The binding site on this bacterial glutathione peroxidase is built mostly from loops. A binder must find hydrogen-bond partners for their backbone and polar side chains while also covering a few nonpolar groups, among them a tryptophan ring.

Target sequence: MPLPASLTTLDGAPLDPGTLANKVVLFVNVASQCGLTPQYSGLVELDKQFDDLVVVGVPCNQFGSQEPGTPDEIKDFAQSKYDVEFTLLEKQDVNGPNRSPLYQFLVGNGEDIAWNFGKFVVGRDGEVVERFEPQTPPDDPKLKATIEKALA

Starting binder, a 66-residue minibinder: SLEEIAEEYEEKEYFIFHDLEALVKNPDYTEKEIKKQFKKLLKFLDEEDKEIFREYYKYKIKKKEQ

Folding the sequences together gives this model.
Amino acid sequence: MPLPASLTTLDGAPLDPGTLANKVVLFVNVASQCGLTPQYSGLVELDKQFDDLVVVGVPCNQFGSQEPGTPDEIKDFAQSKYDVEFTLLEKQDVNGPNRSPLYQFLVGNGEDIAWNFGKFVVGRDGEVVERFEPQTPPDDPKLKATIEKALA
Amino acid sequence: SLEEIAEEYEEKEYFIFHDLEALVKNPDYTEKEIKKQFKKLLKFLDEEDKEIFREYYKYKIKKKEQ
């Protein structure tokens, strides 16, 4: 089953489905106040490194309430501190009874998201290729190798 | 000291200390919510490190109550 068609950006607009068409996508649940928040810098570099890779950040307040801000506050922080230019989606739940359709797809019957900065690589065919734990940095060789394979 | 132990942990465990301190300092968090989030953080640690972090948690909660 491919990615859900109805994704909403942090600004409240529908994400153009063409943005992700025939791309490898790295979904990362993110937060502004986490010990792992500096990973934003590596995510920015990763998004620049591969033409057909699209990094998509998913703000979530479920882990330590570390993303309490409004959409504008989240956007301003990511852009001003880390120069984030990649897509951020609307803030949403990634675990529990109100888990978003996106995370219902990504997680499926797998384990819940463990903390901020969990990662899913989705191939060009829209299928989940591999999942990475929060502490896996964006420059991790296994993560990059997975992305490269999915891009081939 | 607990602070010295925290300095010995490499980058992969550093966020756990950062995030625990943030939980304890948050004025809107009840002790119940802090404990719930702390249990999630413990999952990143092996069993021997969990005991160290349980002692650190007890210390930080005691300081908050003061």
């Amino acid at each position: 089953m491919p990615l859900p068609a109805s994704l909403t950006t942090l600004d409240g607009a529908p994400l153009d489905p063409g943005t992700l068409a025939n791309k490898v996508v790295l979904f990362v649940n993110v937060a502004s106040q986490c010990g792992l928040t500096p990973q934003y810098s590596g995510l920015v570099e990763l998004d620049k490194q591969f033409d057909d890779l699209v990094v998509v950040g998913v703000p979530c307040n479920q882990f330590g309430s570390q993303e309490p801000g409004t959409p504008d506050e989240i956007k301003d922080f990511a852009q001003s501190k880390y120069d984030v230019e990649f897509t951020l989606l609307e803030k949403q739940d990634v675990n529990g009874p109100n888990r978003s359709p996106l995370y219902q797809f990504l997680v499926g019957n797998g384990e819940d998201i463990a903390w901020n900065f969990g990662k899913f690589v989705v191939g060009r065919d829209g299928e989940v290729v591999e999942r990475f734990e929060p502490q896996t940095p964006p420059d991790d060789p296994k993560l990059k190798a997975t992305i490269e394979k999915a891009l081939a | 000291s607990l602070e010295e132990i925290a300095e010995e942990y490499e980058e992969k465990e550093y966020f756990i200390f950062h995030d625990l301190e943030a939980l304890v300092k948050n004025p809107d968090y009840t002790e119940k919510e802090i404990k719930k989030q702390f249990k999630k953080l413990l999952k990143f640690l092996d069993e021997e490190d969990k005991e160290i972090f349980r002692e650190y948690y007890k210390y930080k909660i005691k300081k908050k109550e003061q």

All structures and outcomes here come from computation, and none from measurement. Each round modifies the parent, the best design so far.

In the starting model, the binder's first helix lays F15, H18 and D19 against target residues C34 to L36, Q66 and W115. Binder Y29 and Q37 reach the target's G64–S65 loop, while K40, L41 and F44 of the second helix gather around target W115.

## Round 1

The D19→E/A22→L/F44→V variant is predicted to bind less well than the parent, which stays. Binder D19 hydrogen-bonds to the target's G35 backbone, Q66 and W115, and F44 covers target A114, W115, P134 and Q135. Valine could leave that patch exposed, but the variant has no reliable placement from which to judge.

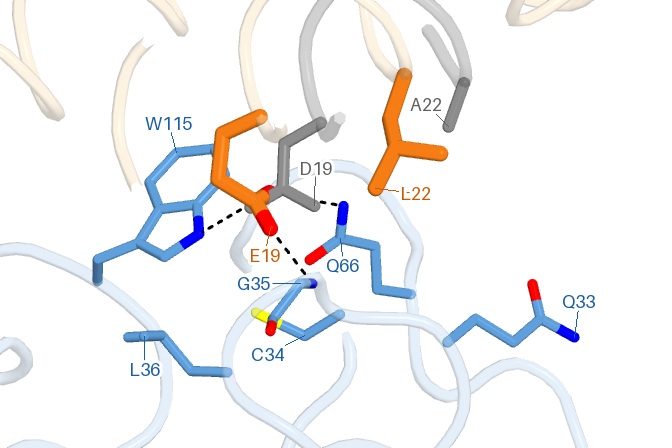
D19→E and A22→L near target G35, Q66 and W115, with old side chains gray, new ones orange and target residues blue. In every panel, a dashed line is a polar contact in that particular model; the text follows the consensus of the predictions, so the two can differ.

## Round 2

With H18→L/D19→G/L23→S, the modelled interaction is severely undermined, and the parent is kept. No dependable pose emerges. Binder H18 and D19 both hydrogen-bond to the target's G35 backbone, which leucine and glycine cannot do through a side chain.

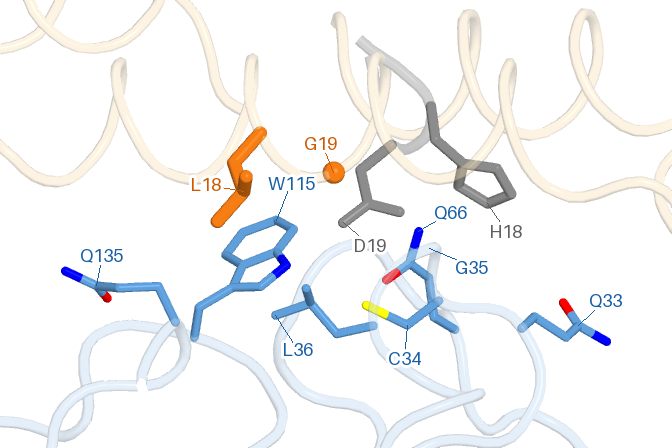
D19→G and H18→L beside target C34, G35, Q66 and W115.

## Round 3

What A22→K/K40→E/L41→E produces is much weaker predicted binding, so it is discarded. Binder K40 and L41 rest against target W115, and two carboxylates are probably poor neighbors for that ring, although the variant's position is uncertain.

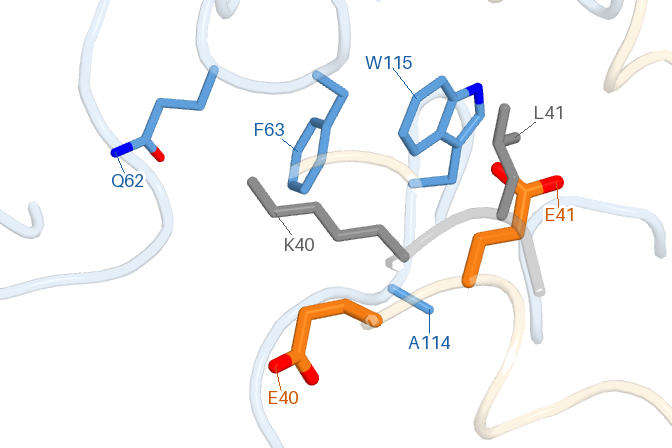
K40→E and L41→E overlaid on the parent's pose, near target F63, A114 and W115.

## Round 4

Modelled with the target, F15→W/Y29→L/Q37→N appears a much stronger binder and becomes the parent. Binder W15 keeps phenylalanine's contacts with target G35, L36 and W115, and its larger ring also reaches Q135. The shorter N37 retains the hydrogen bond to the target's G64 backbone and now lies against W115. L29 gives up tyrosine's hydrogen bonds to target G64 and S65. Added packing may outweigh that loss, but no substitution can be credited alone.

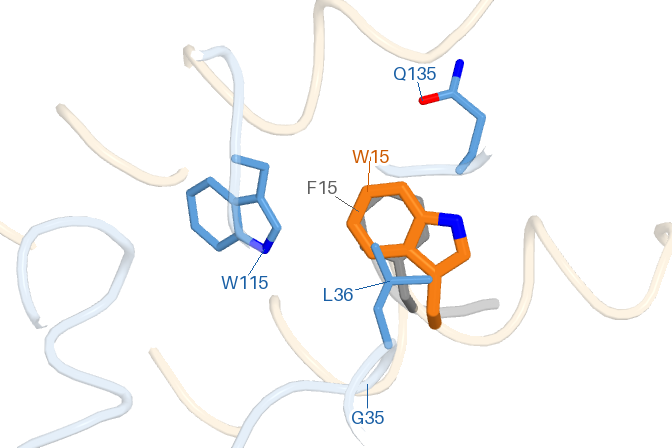
F15→W among target G35, L36, W115 and Q135.

## Round 5

Compared with the new parent, D19→K/L23→V/L41→A is judged far worse in predicted binding and is dropped. It finds no convincing pose. Lysine reverses the charge at binder D19's hydrogen-bonding site, and alanine removes most of the side chain that L41 sets against target W115. Either could matter.

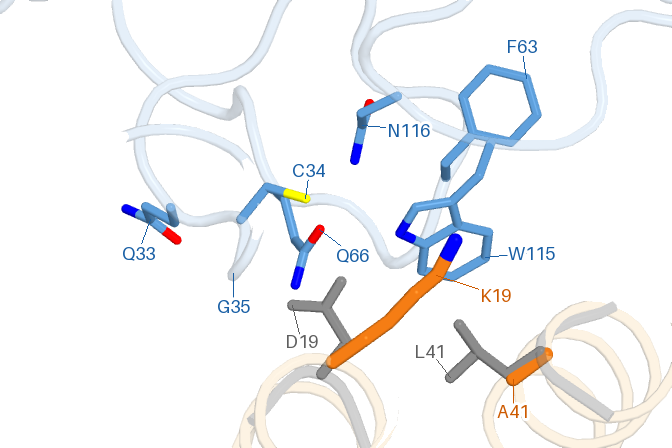
D19→K and L41→A overlaid on the parent's pose, near target G35, Q66 and W115.

## Round 6

Y9→K/F17→L/H18→E leaves the predicted interaction essentially undisturbed, and the parent stays. Binder positions 9 and 17 make no lasting target contact. E18 only grazes target G35, losing histidine's backbone hydrogen bond and its packing on C34, so those contacts seem dispensable in this combination.

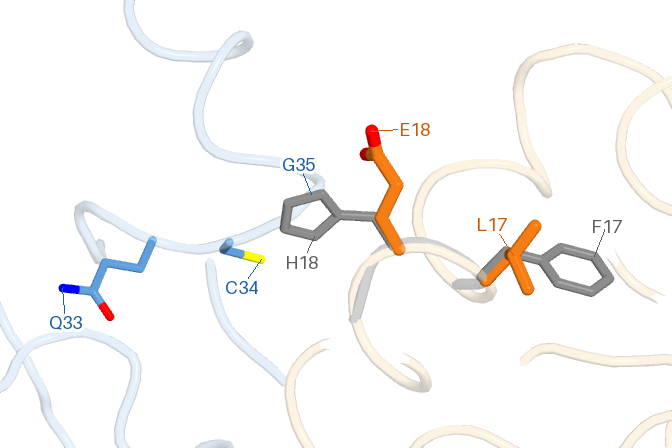
H18→E and F17→L, with target Q33, C34 and G35.

## Round 7

H18→D/L29→K/F44→W yields much weaker computed binding and is not retained. The complex cannot be modelled with confidence. Tryptophan may be too bulky for binder F44's place by target P134, though the new charges at 18 and 29 could also be responsible.

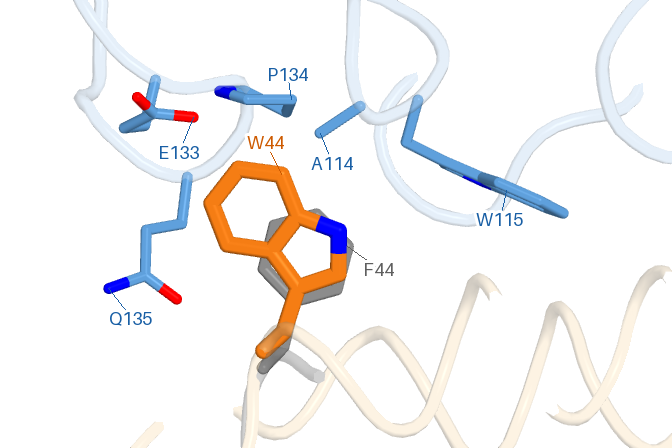
F44→W beside target A114, W115, P134 and Q135.

## Round 8

In the model, W15→T/L41→N/F44→T seems a far weaker binder, leaving the parent in place. All three original side chains contact target W115. Their small, polar replacements presumably strip away much of its nonpolar cover, and no trustworthy pose remains.

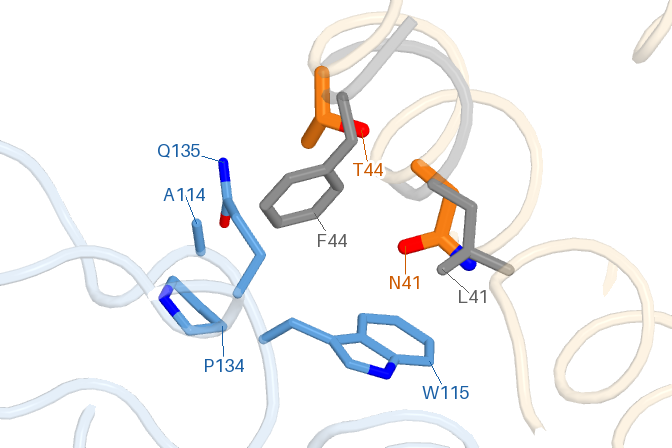
F44→T and L41→N overlaid on the parent's pose, near target A114, W115 and P134.

## Round 9

The predicted binding of D19→G/L23→R/N37→A is rated far below the parent's, and it is set aside. Its placement is unresolved. Glycine and alanine lack the groups through which binder D19 and N37 hydrogen-bond to the target's G35 and G64 backbone, a plausible cause.

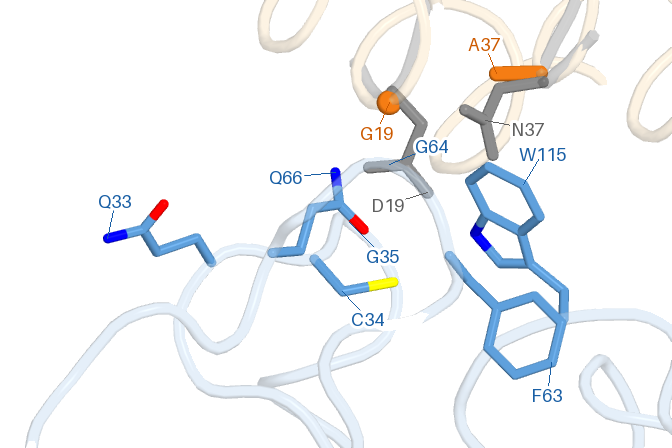
D19→G and N37→A overlaid on the parent's pose, near target G35, G64, Q66 and W115.

## Round 10

Through E13→Y/E65→H, the predicted interaction is reinforced, and this variant becomes the parent. Neither binder position touches the target consistently, before or after, so contacts do not explain the gain. Removing two negative charges might act indirectly.

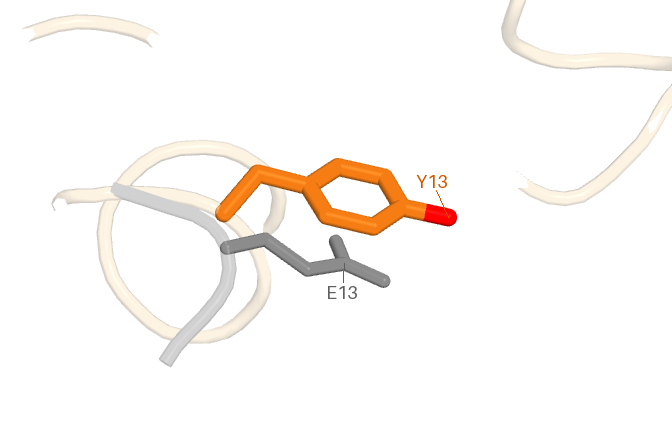
E13→Y, with no target residue near enough to be drawn.

## Round 11

What Y9→K/L23→V gives is weaker predicted binding, and the parent stands. Binder position 9 stays clear of the target, and valine, like leucine, just brushes target G64. The contacts offer no explanation.

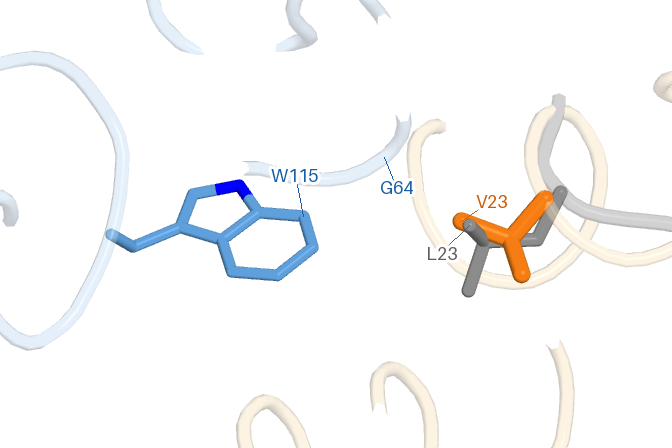
L23→V near target G64 and W115.

## Round 12

Modelled in complex, L29→K/L41→W looks a much poorer binder and is passed over. No firm pose is found. Binder L29 only skims target G64 and S65, whereas L41 sits against W115, where a tryptophan might crowd the interface. The lysine cannot be excluded, having also featured in round 7.

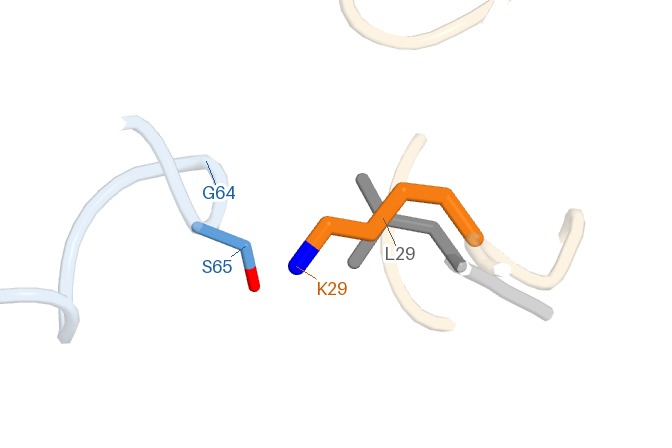
L29→K overlaid on the parent's pose, near target G64 and S65.

## Round 13

Set against the parent, D19→E/N26→H/L29→I is predicted to bind far worse and is not adopted. Yet binder E19 keeps aspartate's contacts, H26 gains a hydrogen bond to the target's S65 backbone, and I29 still grazes S65. Strain from fitting the longer glutamate is conceivable, but the contacts do not account for the drop.

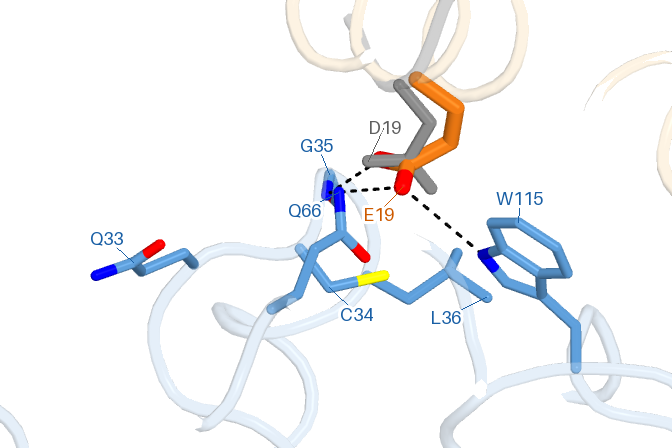
D19→E beside target C34, G35, Q66 and W115.

## Round 14

Owing to Y14→H/L29→A/F44→Q, the computed interaction is badly weakened, and the parent remains. Binder Q44 makes only glancing contact with target A114 and E133 to Q135, and no longer reaches W115. Positions 14 and 29 lose their light contacts, and N37 loses its hydrogen bond to target G64, suggesting that the interface loosens more widely.

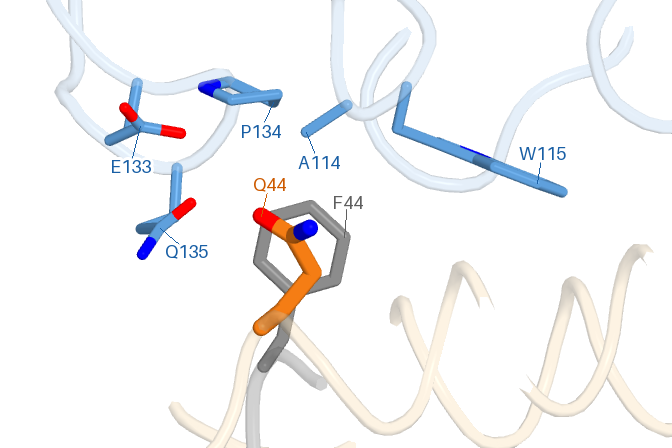
F44→Q near target A114, W115, E133, P134 and Q135.

## Round 15

H18→E/K58→E results in weaker predicted binding and is not carried forward. Binder E18 packs against target G35 but lacks histidine's hydrogen bond and C34 contact, while position 58 is away from the interface. Since round 6 tolerated H18→E, the cost may come from K58→E or the combined negative charge.

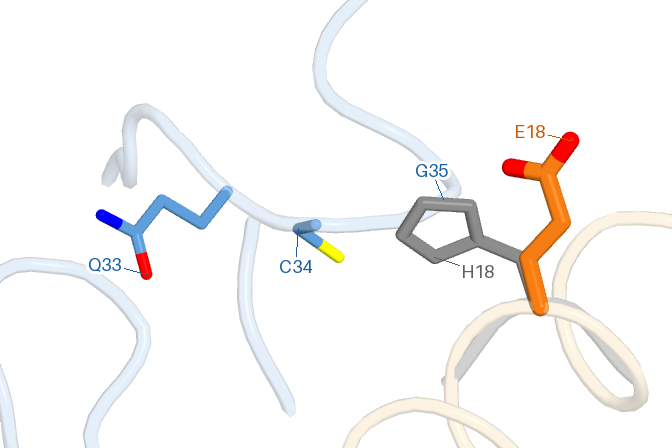
H18→E beside target Q33, C34 and G35.

## Round 16

As modelled, L23→V/N26→D/L41→A is seemingly a far weaker binder, and the parent is retained. The variant has no settled pose. Binder L23 and N26 lie at the fringe of the target's G64–S65 loop. L23→V without these partners cost less in round 11, hinting that the new charge at 26 or lost L41 packing on target W115 adds to the damage.

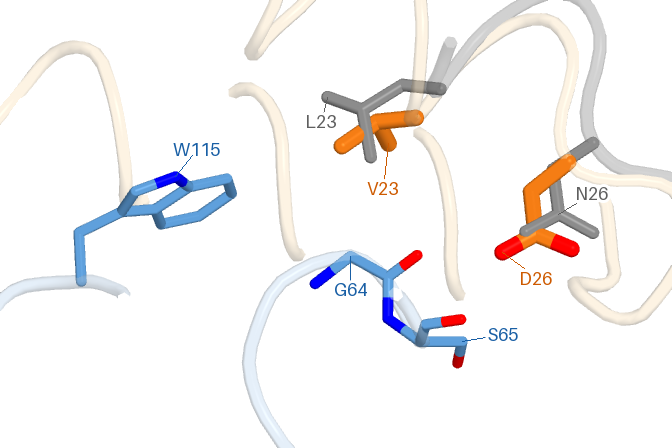
N26→D and L23→V overlaid on the parent's pose, near target G64, S65 and W115.

## The resulting design and its site

The best design is that of round 10, carrying E13→Y/F15→W/Y29→L/Q37→N/E65→H. It has a confidently modelled interface and is predicted to bind far better than the start.

Final sequence: SLEEIAEEYEEKYYWIFHDLEALVKNPDLTEKEIKKNFKKLLKFLDEEDKEIFREYYKYKIKKKHQ

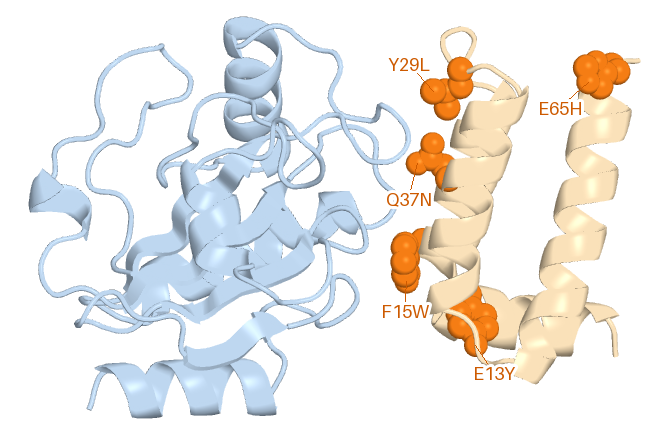
The final complex, with the target pale blue, the binder pale orange and side chains that differ from the start as orange spheres.

The predictions favor enclosing target W115 with a large aromatic at binder position 15, leucine at 41, phenylalanine at 44 and the long side chain of K40. They also favor short polar groups directed at the loop backbone: aspartate at 19 for target G35, with further bonds to Q66 and W115, and asparagine at 37 for G64. Histidine suits position 18 beside target C34 and G35, though it appears less critical, and tyrosine's hydrogen bonds at 29 are not required.

Every variant altering binder D19, L41 or F44 fares worse in prediction, always alongside other substitutions. With that caveat, the models argue against replacing the aspartate, against small, polar or oversized residues at 41 and 44, and against acidic side chains at 40 and 41, next to the target's tryptophan.